# Side-chain choices in a minibinder for a Methylobacteriaceae PAS domain-containing protein

A phenylalanine projects from a helix of the target, a PAS domain-containing protein from Methylobacteriaceae, beside a group of hydrophobic strand residues. A helical minibinder of 76 residues is modelled against this site.

Target sequence, which may be one domain of the protein: MTIVELVQMFAEPLDVAVVVTDIDLERPGPTVLYANPAFARMSGYAVTEMLGSSPRLLQGPGTNRELTRMLARRLQAEGRFHGVLENYRKSGEAYLCEIDVRPILNREGGPAAFIAFEREVVRRRGRPSQSTAGRYRPLDPTTTACPVPLSAAGGVFT

Starting binder: MLLTEEEAKEFLRLFFPNITEEEVEEYADIAASILDIFANPELIDLLEEKAKEKEDEEVKEKILKLYKKVKEKLKQ

Predicted complex (target, then binder):
Amino acid sequence: MTIVELVQMFAEPLDVAVVVTDIDLERPGPTVLYANPAFARMSGYAVTEMLGSSPRLLQGPGTNRELTRMLARRLQAEGRFHGVLENYRKSGEAYLCEIDVRPILNREGGPAAFIAFEREVVRRRGRPSQSTAGRYRPLDPTTTACPVPLSAAGGVFT
Amino acid sequence: MLLTEEEAKEFLRLFFPNITEEEVEEYADIAASILDIFANPELIDLLEEKAKEKEDEEVKEKILKLYKKVKEKLKQ
């Protein structure tokens, strides 16, 4: 029995994308241990292509490097990150990805793995919100929100 | 945590019928962490719908009882 088996039980049928990685954040990691069908549909990569790869595979020319460094730093320091990144599908098409990363905790209270909930978003039309989270809306408004309520604190939205 | 250690162990025994007691002890805290992460009323409702598709009535009832307990804890 593994962490992946436990997560898959919940995440496999979801319409929100779910990815689980190991905790080794140094290059070329982290390593993808699990991705659900919703992630494959969103990214254009088959699940088998993602397993053993890194989520860095989704980065491309428009991906904000300062933001990806902050993601790594926050996971290292706090085990959590919530924000929007520009990712690239297998086709090369850019998309905005809302990512909420949480630690799966071991007995000692440290991370055994990281789990990310992801959905595609678009910028809202009109005046920017004072809340950076309010600058985006889901591309498909029927997509399930993150199972754990997104915290307003510490979110990184550009 | 949403679930106690004993409730997480009950979950492991229910969903992994071949699990050993050594594995139950080893994974209880990880299972509790995962359950806490997925504790969301809308997700629990979806998972309940999937549990109703089970053909084993004893397992189905145990799964549904567990989900009802989780939903009650979310109200608090």
């Amino acid at each position: 029995m593994t962490i992946v088996e436990l997560v898959q039980m919940f995440a496999e049928p979801l319409d929100v994308a779910v990815v689980v990685t190991d905790i080794d954040l140094e290059r070329p990691g982290p390593t993808v241990l699990y991705a659900n069908p919703a992630f494959a549909r969103m990214s254009g990569y088959a699940v088998t292509e993602m397993l053993g790869s890194s989520p860095r595979l989704l980065q491309g020319p428009g991906t904000n490097r300062e933001l990806t460094r902050m993601l790594a730093r926050r996971l290292q320091a706090e085990g959590r990150f919530h924000g929007v990144l520009e990712n690239y599908r297998k086709s090369g098409e850019a998309y905005l990805c809302e990512i909420d990363v949480r630690p799966i905790l071991n007995r000692e209270g440290g991370p055994a793995a990281f789990i990310a909930f992801e959905r595609e978003v678009v910028r809202r039309r009109g005046r920017p919100s004072q809340s950076t989270a309010g600058r985006y809306r889901p591309l498909d408004p029927t997509t399930t929100a993150c199972p754990v309520p997104l915290s307003a604190a510490g979110g990184v939205f550009t | 945590m949403l679930l106690t250690e004993e409730e997480a162990k009950e979950f492991l025994r229910l969903f992994f019928p071949n699990i050993t007691e050594e594995e139950v002890e080893e994974y209880a805290d990880i299972a509790a962490s995962i359950l806490d992460i997925f504790a969301n009323p809308e997700l629990i409702d979806l998972l309940e719908e999937k549990a109703k598709e089970k053909e084993d009535e004893e397992v189905k009832e145990k799964i549904l009882k567990l989900y009802k307990k989780v939903k009650e804890k979310l109200k608090q």

That phenylalanine, target Phe10, is surrounded by binder Phe11, Ile34, Leu35, Phe38 and Leu47. The binder's second helix also crosses the strands at target Ile104, Leu105, Ile115 and Phe117. Every structure here, and every gain, loss or lack of change, is estimated by computation, not measured. Each round mutates the parent, the best design so far.

## Round 1: glutamate 5 to arginine, phenylalanine 15 to glutamine

In the binder's first helix, Glu5 grazes target Arg107 and Phe15 rests on target Met9. Predicted binding is stronger, and the variant becomes the parent. Gln15 keeps the methionine contact, while binder Leu12, Tyr27 and Ile30 gain target Leu6, Thr2 and Ala112, respectively. Arg5 brings like charges together, so the benefit may lie in the adjusted packing.

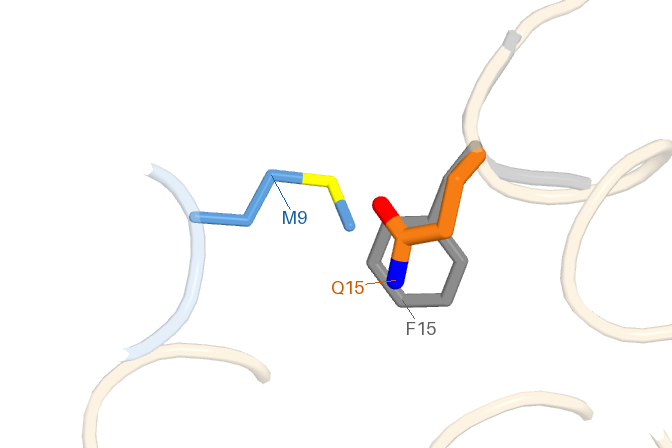
Phenylalanine 15 to glutamine beside target Met9, with the old side chain gray, the new orange and the target blue. Here and below, any dashes link polar atoms that lie close in one sampled model; the text counts only contacts that most of the models share.

## Round 2: glutamine 15 to valine, leucine 47 to alanine

Binder Gln15 touches target Met9, and Leu47, in the third helix, meets target Phe10. The pair is predicted to be deleterious. Both replacements keep those partners, but binder Phe16 leaves Met9 and Tyr27 loses its hydrogen bond to the target Met1 backbone. Alanine probably covers Phe10 less fully.

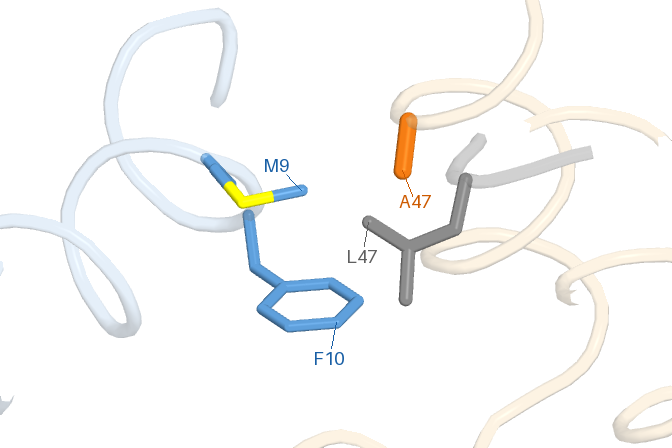
Leucine 47 to alanine near target Met9 and Phe10.

## Round 3: isoleucine 30 to glutamate, isoleucine 34 to methionine

On the binder's second helix, Ile30 contacts target Ile3 and Ala112, while Ile34 sits among target Leu6, Val7, Phe10 and Ile104. The modelled interface deteriorates. Met34 retains those neighbours, but Glu30 trades Ile3 for Ile104. A carboxylate may be costly in these nonpolar surroundings, as may methionine's flexibility.

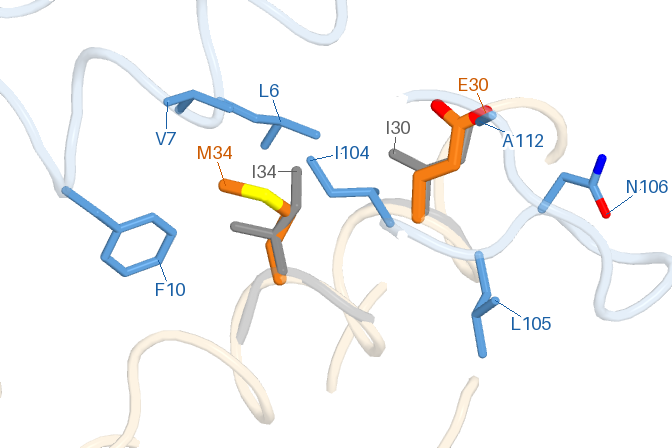
Isoleucine 30 to glutamate and isoleucine 34 to methionine, with target Leu6, Phe10, Ile104 and Ala112.

## Round 4: arginine 5 to aspartate, serine 33 to leucine

Binder Arg5 lies near target Arg107. Ser33, in the second helix, touches target Ile104 and hydrogen-bonds to the target Leu105 backbone. Predicted affinity is much lower. Asp5 has no stable partner, Leu33 keeps only Ile104, and binder Asp29 loses its salt bridge to Arg107. Leucine cannot replace the hydroxyl's bond, and its bulk may displace the helix.

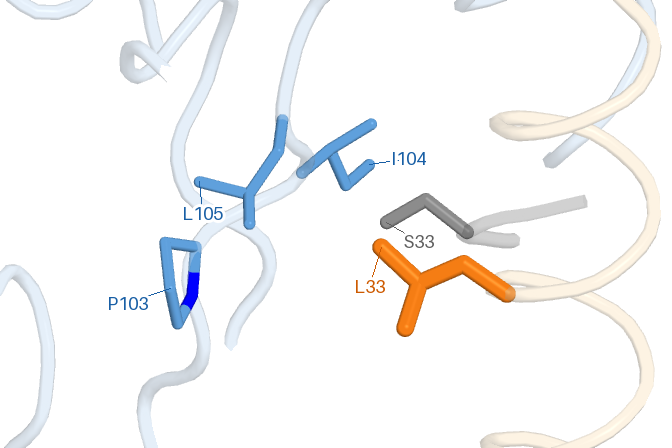
Serine 33 to leucine beside target Pro103, Ile104 and Leu105.

## Round 5: isoleucine 30 to leucine, tyrosine 67 to isoleucine

Binder Ile30 lies against target Ile3 and Ala112, and Tyr67, in the fourth helix, brushes target Phe10. This variant comes out behind in the prediction. Leu30 misses Ala112, and Ile67 makes no lasting target contact. Side-chain shape may matter at position 30, though losing the tyrosine could also contribute.

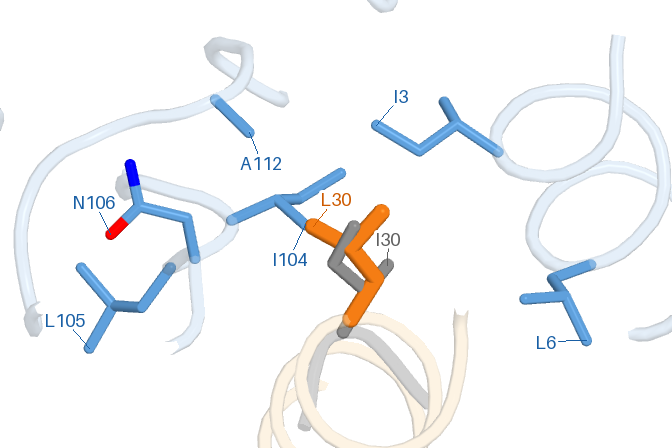
Isoleucine 30 to leucine among target Ile3, Ile104 and Ala112.

## Round 6: glutamate 23 to isoleucine, leucine 43 to tyrosine

Glu23, in the binder's second helix, hydrogen-bonds to the target Met1 backbone; Leu43, in the third, contacts target Leu14. The mutations are predicted to be neutral together, so the parent stays. Ile23 rests on Met1 and Tyr43 on target Ala145. New packing may offset the lost hydrogen bonds from binder Glu23 and Tyr27 to Met1.

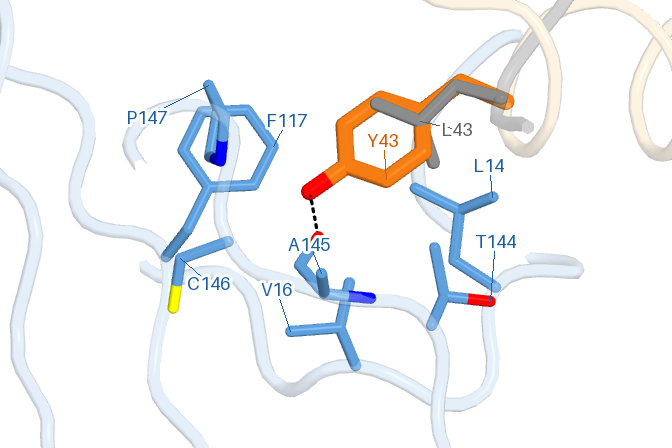
Leucine 43 to tyrosine near target Leu14, Ala145 and Pro147.

## Round 7: alanine 31 to valine, leucine 35 to glutamate

In the binder's second helix, Ala31 just reaches target Leu6 and Leu35 leans on target Phe10. Predicted binding is weaker. Val31 now meets Leu6, but binder Leu12 loses it, and Glu35 has no steady target partner. Removing hydrophobic cover from Phe10 is a plausible cost, as is crowding by valine.

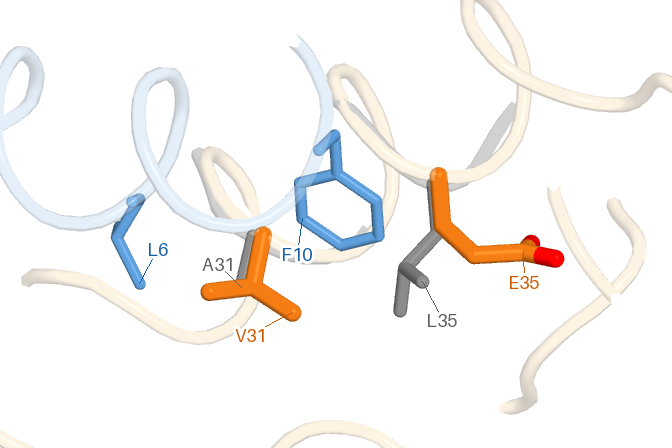
Alanine 31 to valine and leucine 35 to glutamate, with target Leu6 and Phe10.

## Round 8: phenylalanine 16 to tryptophan, isoleucine 34 to tryptophan

Phe16, in a binder loop, covers target Met1, Glu5, Leu6 and Met9. Binder Ile34 fits between the target helix and Ile104. The modelled interface deteriorates sharply. The binder cannot be placed reliably, leaving no contacts to interpret. One or both indole rings are probably too large.

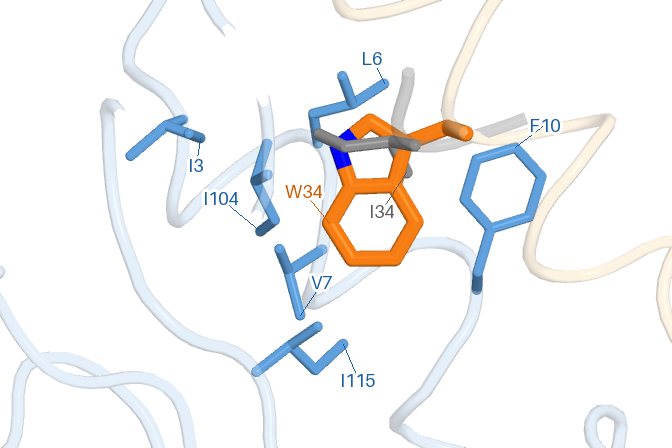
Isoleucine 34 to tryptophan among target Leu6, Val7, Phe10 and Ile104.

## Round 9: serine 33 to tryptophan, glutamate 42 to tyrosine

Binder Ser33 and loop residue Glu42 hydrogen-bond to the target backbone at Leu105 and Ala145, respectively. Predicted affinity is lower. Trp33 lies on Leu105 and Tyr42 on target Pro147, without those bonds, and binder Ile37 loses target Ile104. Aromatic packing seems a poor substitute for the original polar fit.

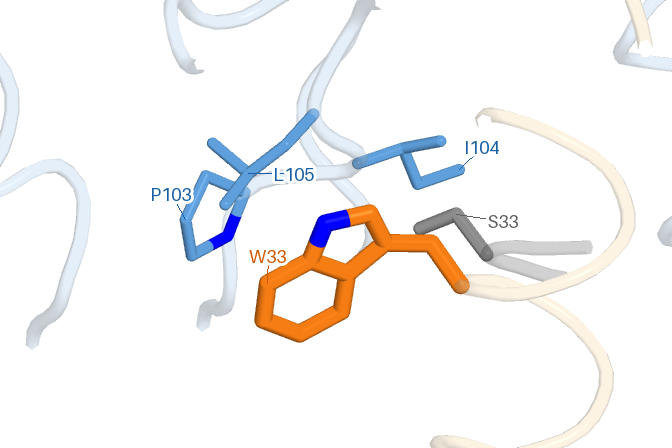
Serine 33 to tryptophan beside target Pro103, Ile104 and Leu105.

## Round 10: isoleucine 30 to methionine, leucine 46 to valine

Binder Ile30 touches target Ile3 and Ala112, while Leu46, in the third helix, skims target Leu14 and Thr144. The prediction puts this pair behind the parent. Met30 adds target Ile104, which binder Ser33 loses, and Val46 only grazes target Pro13. The longer methionine may disturb the serine's fit, although its effect is not isolated.

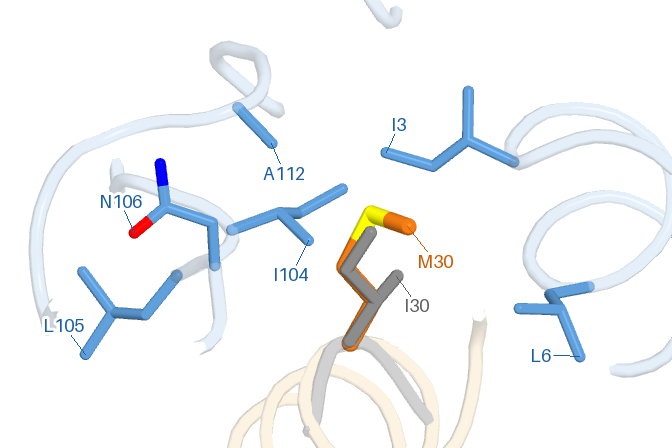
Isoleucine 30 to methionine among target Ile3, Ile104 and Ala112.

## Round 11: aspartate 29 to methionine, leucine 35 to valine

Asp29, in the binder's second helix, forms a salt bridge with target Arg107, and binder Leu35 contacts target Phe10. Predicted binding is essentially unchanged, and the parent is retained. Met29 lies along the arginine, while Val35 hardly reaches Phe10. New contacts, including a hydrogen bond from binder Asn40 to the target Cys146 backbone, may compensate.

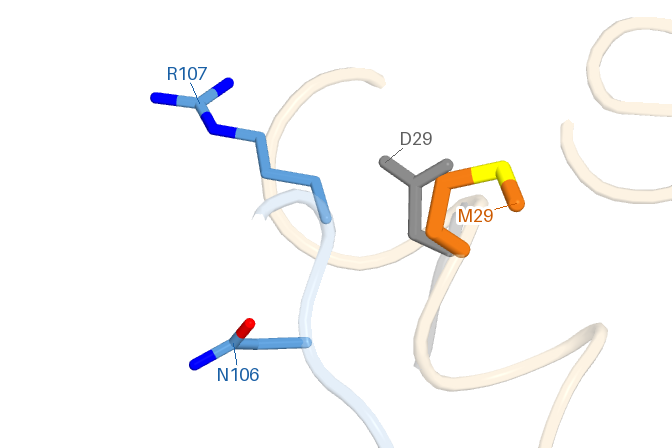
Aspartate 29 to methionine beside target Asn106 and Arg107.

## Round 12: isoleucine 34 to glutamine, leucine 46 to proline

Binder Ile34 nestles among target Leu6, Val7, Phe10 and Ile104, whereas binder Leu46 only brushes target Leu14 and Thr144. The combination is predicted to be strongly deleterious. No trustworthy arrangement of the complex emerges. Glutamine may resist burial in a hydrophobic pocket, and proline may break the third helix.

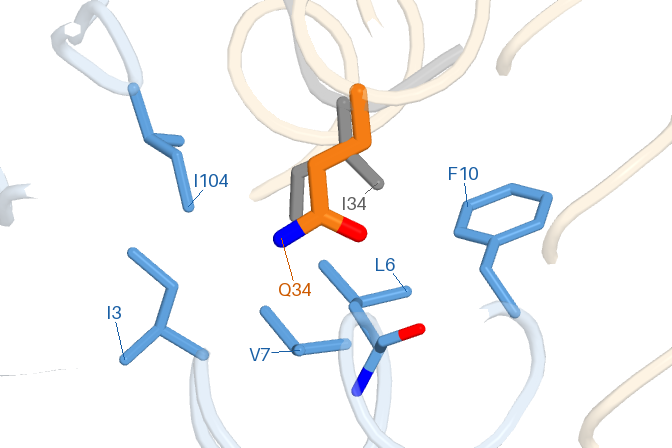
Isoleucine 34 to glutamine among target Leu6, Val7, Phe10 and Ile104.

## Round 13: leucine 43 to asparagine, valine 59 to alanine

Binder Leu43 rests on target Leu14; Val59, in the fourth helix, has no consistent target contact. Predicted affinity stays about level, and neither mutation is kept. Asn43 lightly touches target Leu14 and Val148, and Ala59 stays out of the interface. Binder Phe38 picks up Leu14, perhaps making the binder's leucine dispensable.

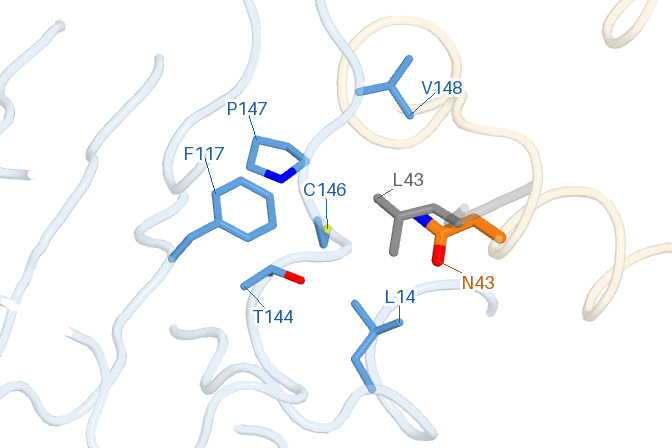
Leucine 43 to asparagine near target Leu14, Pro147 and Val148.

## Round 14: leucine 35 to isoleucine, leucine 47 to phenylalanine

Both binder leucines press against target Phe10, from the second and third helices. The modelled interface improves, making this the new parent. Ile35 and Phe47 keep that contact; binder Phe38 gains target Leu14 and binder Phe16 loses target Met9. An added ring and different branching may enclose Phe10 more snugly, but neither mutation can be credited alone.

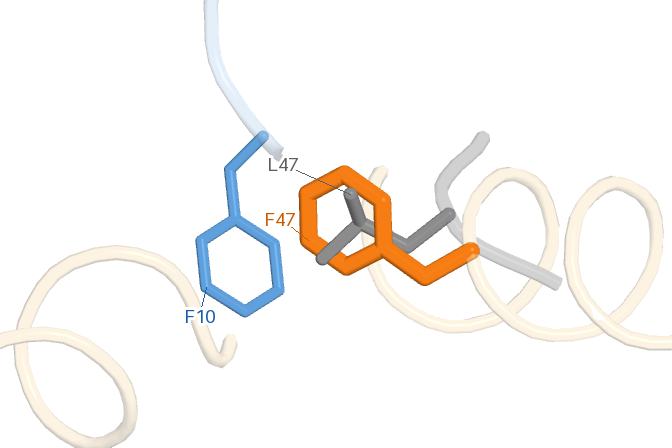
Leucine 47 to phenylalanine beside target Phe10.

## Round 15: serine 33 to alanine, isoleucine 34 to glutamate

Binder Ser33 bonds to the target Leu105 backbone, and its neighbour Ile34 contacts target Leu6, Val7, Phe10 and Ile104. Predicted binding is far weaker. Ala33 loses the bond and scarcely meets Leu105. Glu34 gives up Phe10, though it is modelled with a hydrogen bond to the Val7 backbone. Burying an acid and removing the hydroxyl could both be costly.

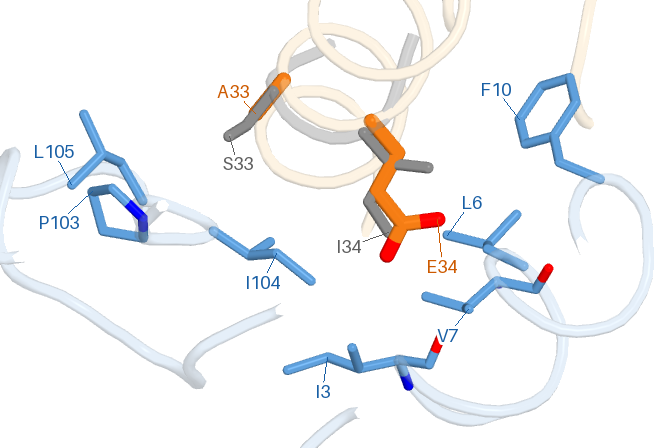
Serine 33 to alanine and isoleucine 34 to glutamate, with target Val7, Phe10, Ile104 and Leu105.

## Round 16: tyrosine 27 to methionine, asparagine 40 to threonine

Tyr27, in the binder's second helix, covers target Met1 and Thr2 and bonds to the Met1 backbone. Asn40, in a binder loop, skims target Ala145, Cys146 and Pro147. The pair is predicted to be beneficial and is carried forward. Met27 lacks the bond but adds target Ile3, and Thr40 settles on Pro147. Broader nonpolar contact probably outweighs the loss.

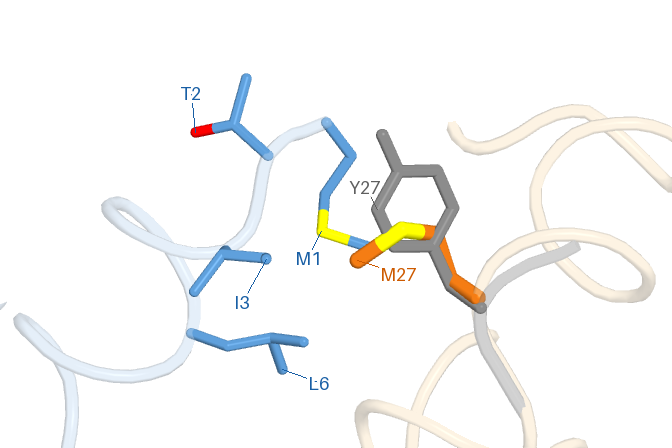
Tyrosine 27 to methionine near target Met1, Thr2 and Ile3.

## Round 17: arginine 5 to glutamate, aspartate 29 to glutamate

Binder Arg5 places a like charge near target Arg107, which pairs with binder Asp29. The predicted effect is neutral, and the parent stands. Glu5 takes over the salt bridge, while Glu29 simply lies against Arg107. Moving the ion pair appears to be an even exchange.

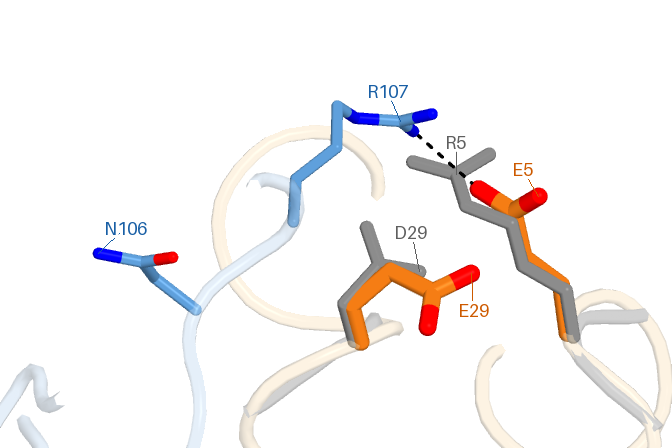
Arginine 5 to glutamate and aspartate 29 to glutamate, with target Asn106 and Arg107.

## The resulting design

The best design is the round 16 variant, which comes out far ahead of the start in the prediction and has a confidently modelled interface. It carries glutamate 5 to arginine, phenylalanine 15 to glutamine, tyrosine 27 to methionine, leucine 35 to isoleucine, asparagine 40 to threonine and leucine 47 to phenylalanine.

Final sequence: MLLTREEAKEFLRLQFPNITEEEVEEMADIAASIIDIFATPELIDLFEEKAKEKEDEEVKEKILKLYKKVKEKLKQ

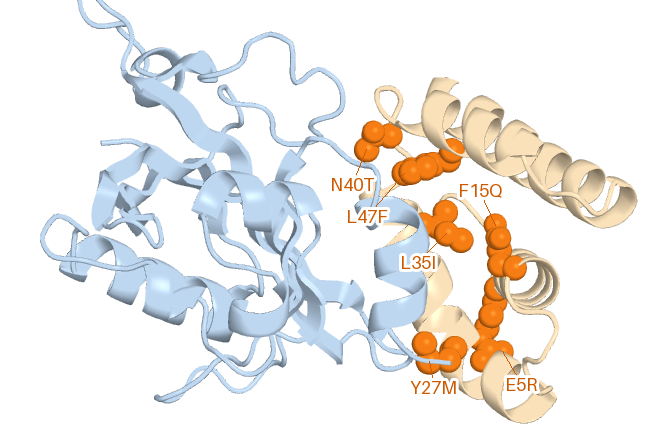
The whole final complex, with the target pale blue, the binder pale orange and side chains that differ from the start as orange spheres.

## What this target wants from a binder

The predictions favor a hydrophobic enclosure for target Phe10, built from binder Phe11, Ile34, Ile35, Phe38 and Phe47, with Ile37 and Phe38 covering target Ile115 and Phe117. They also favor isoleucine at binder position 30, against target Ile3 and Ala112, and a small hydrogen-bonding serine at 33, facing the target Leu105 backbone. At the edges, binder Met27 and Thr40 together suit the target's N terminus and Pro147.

Binder positions 23, 29, 43 and 59 appear more tolerant, and a salt bridge to target Arg107 seems optional. Because mutations come in pairs, individual preferences remain inferences. The predictions argue against polar, charged or oversized residues at binder position 34, against replacing Ser33 or Ile30, and against an acid at 35 or a very small side chain at 47.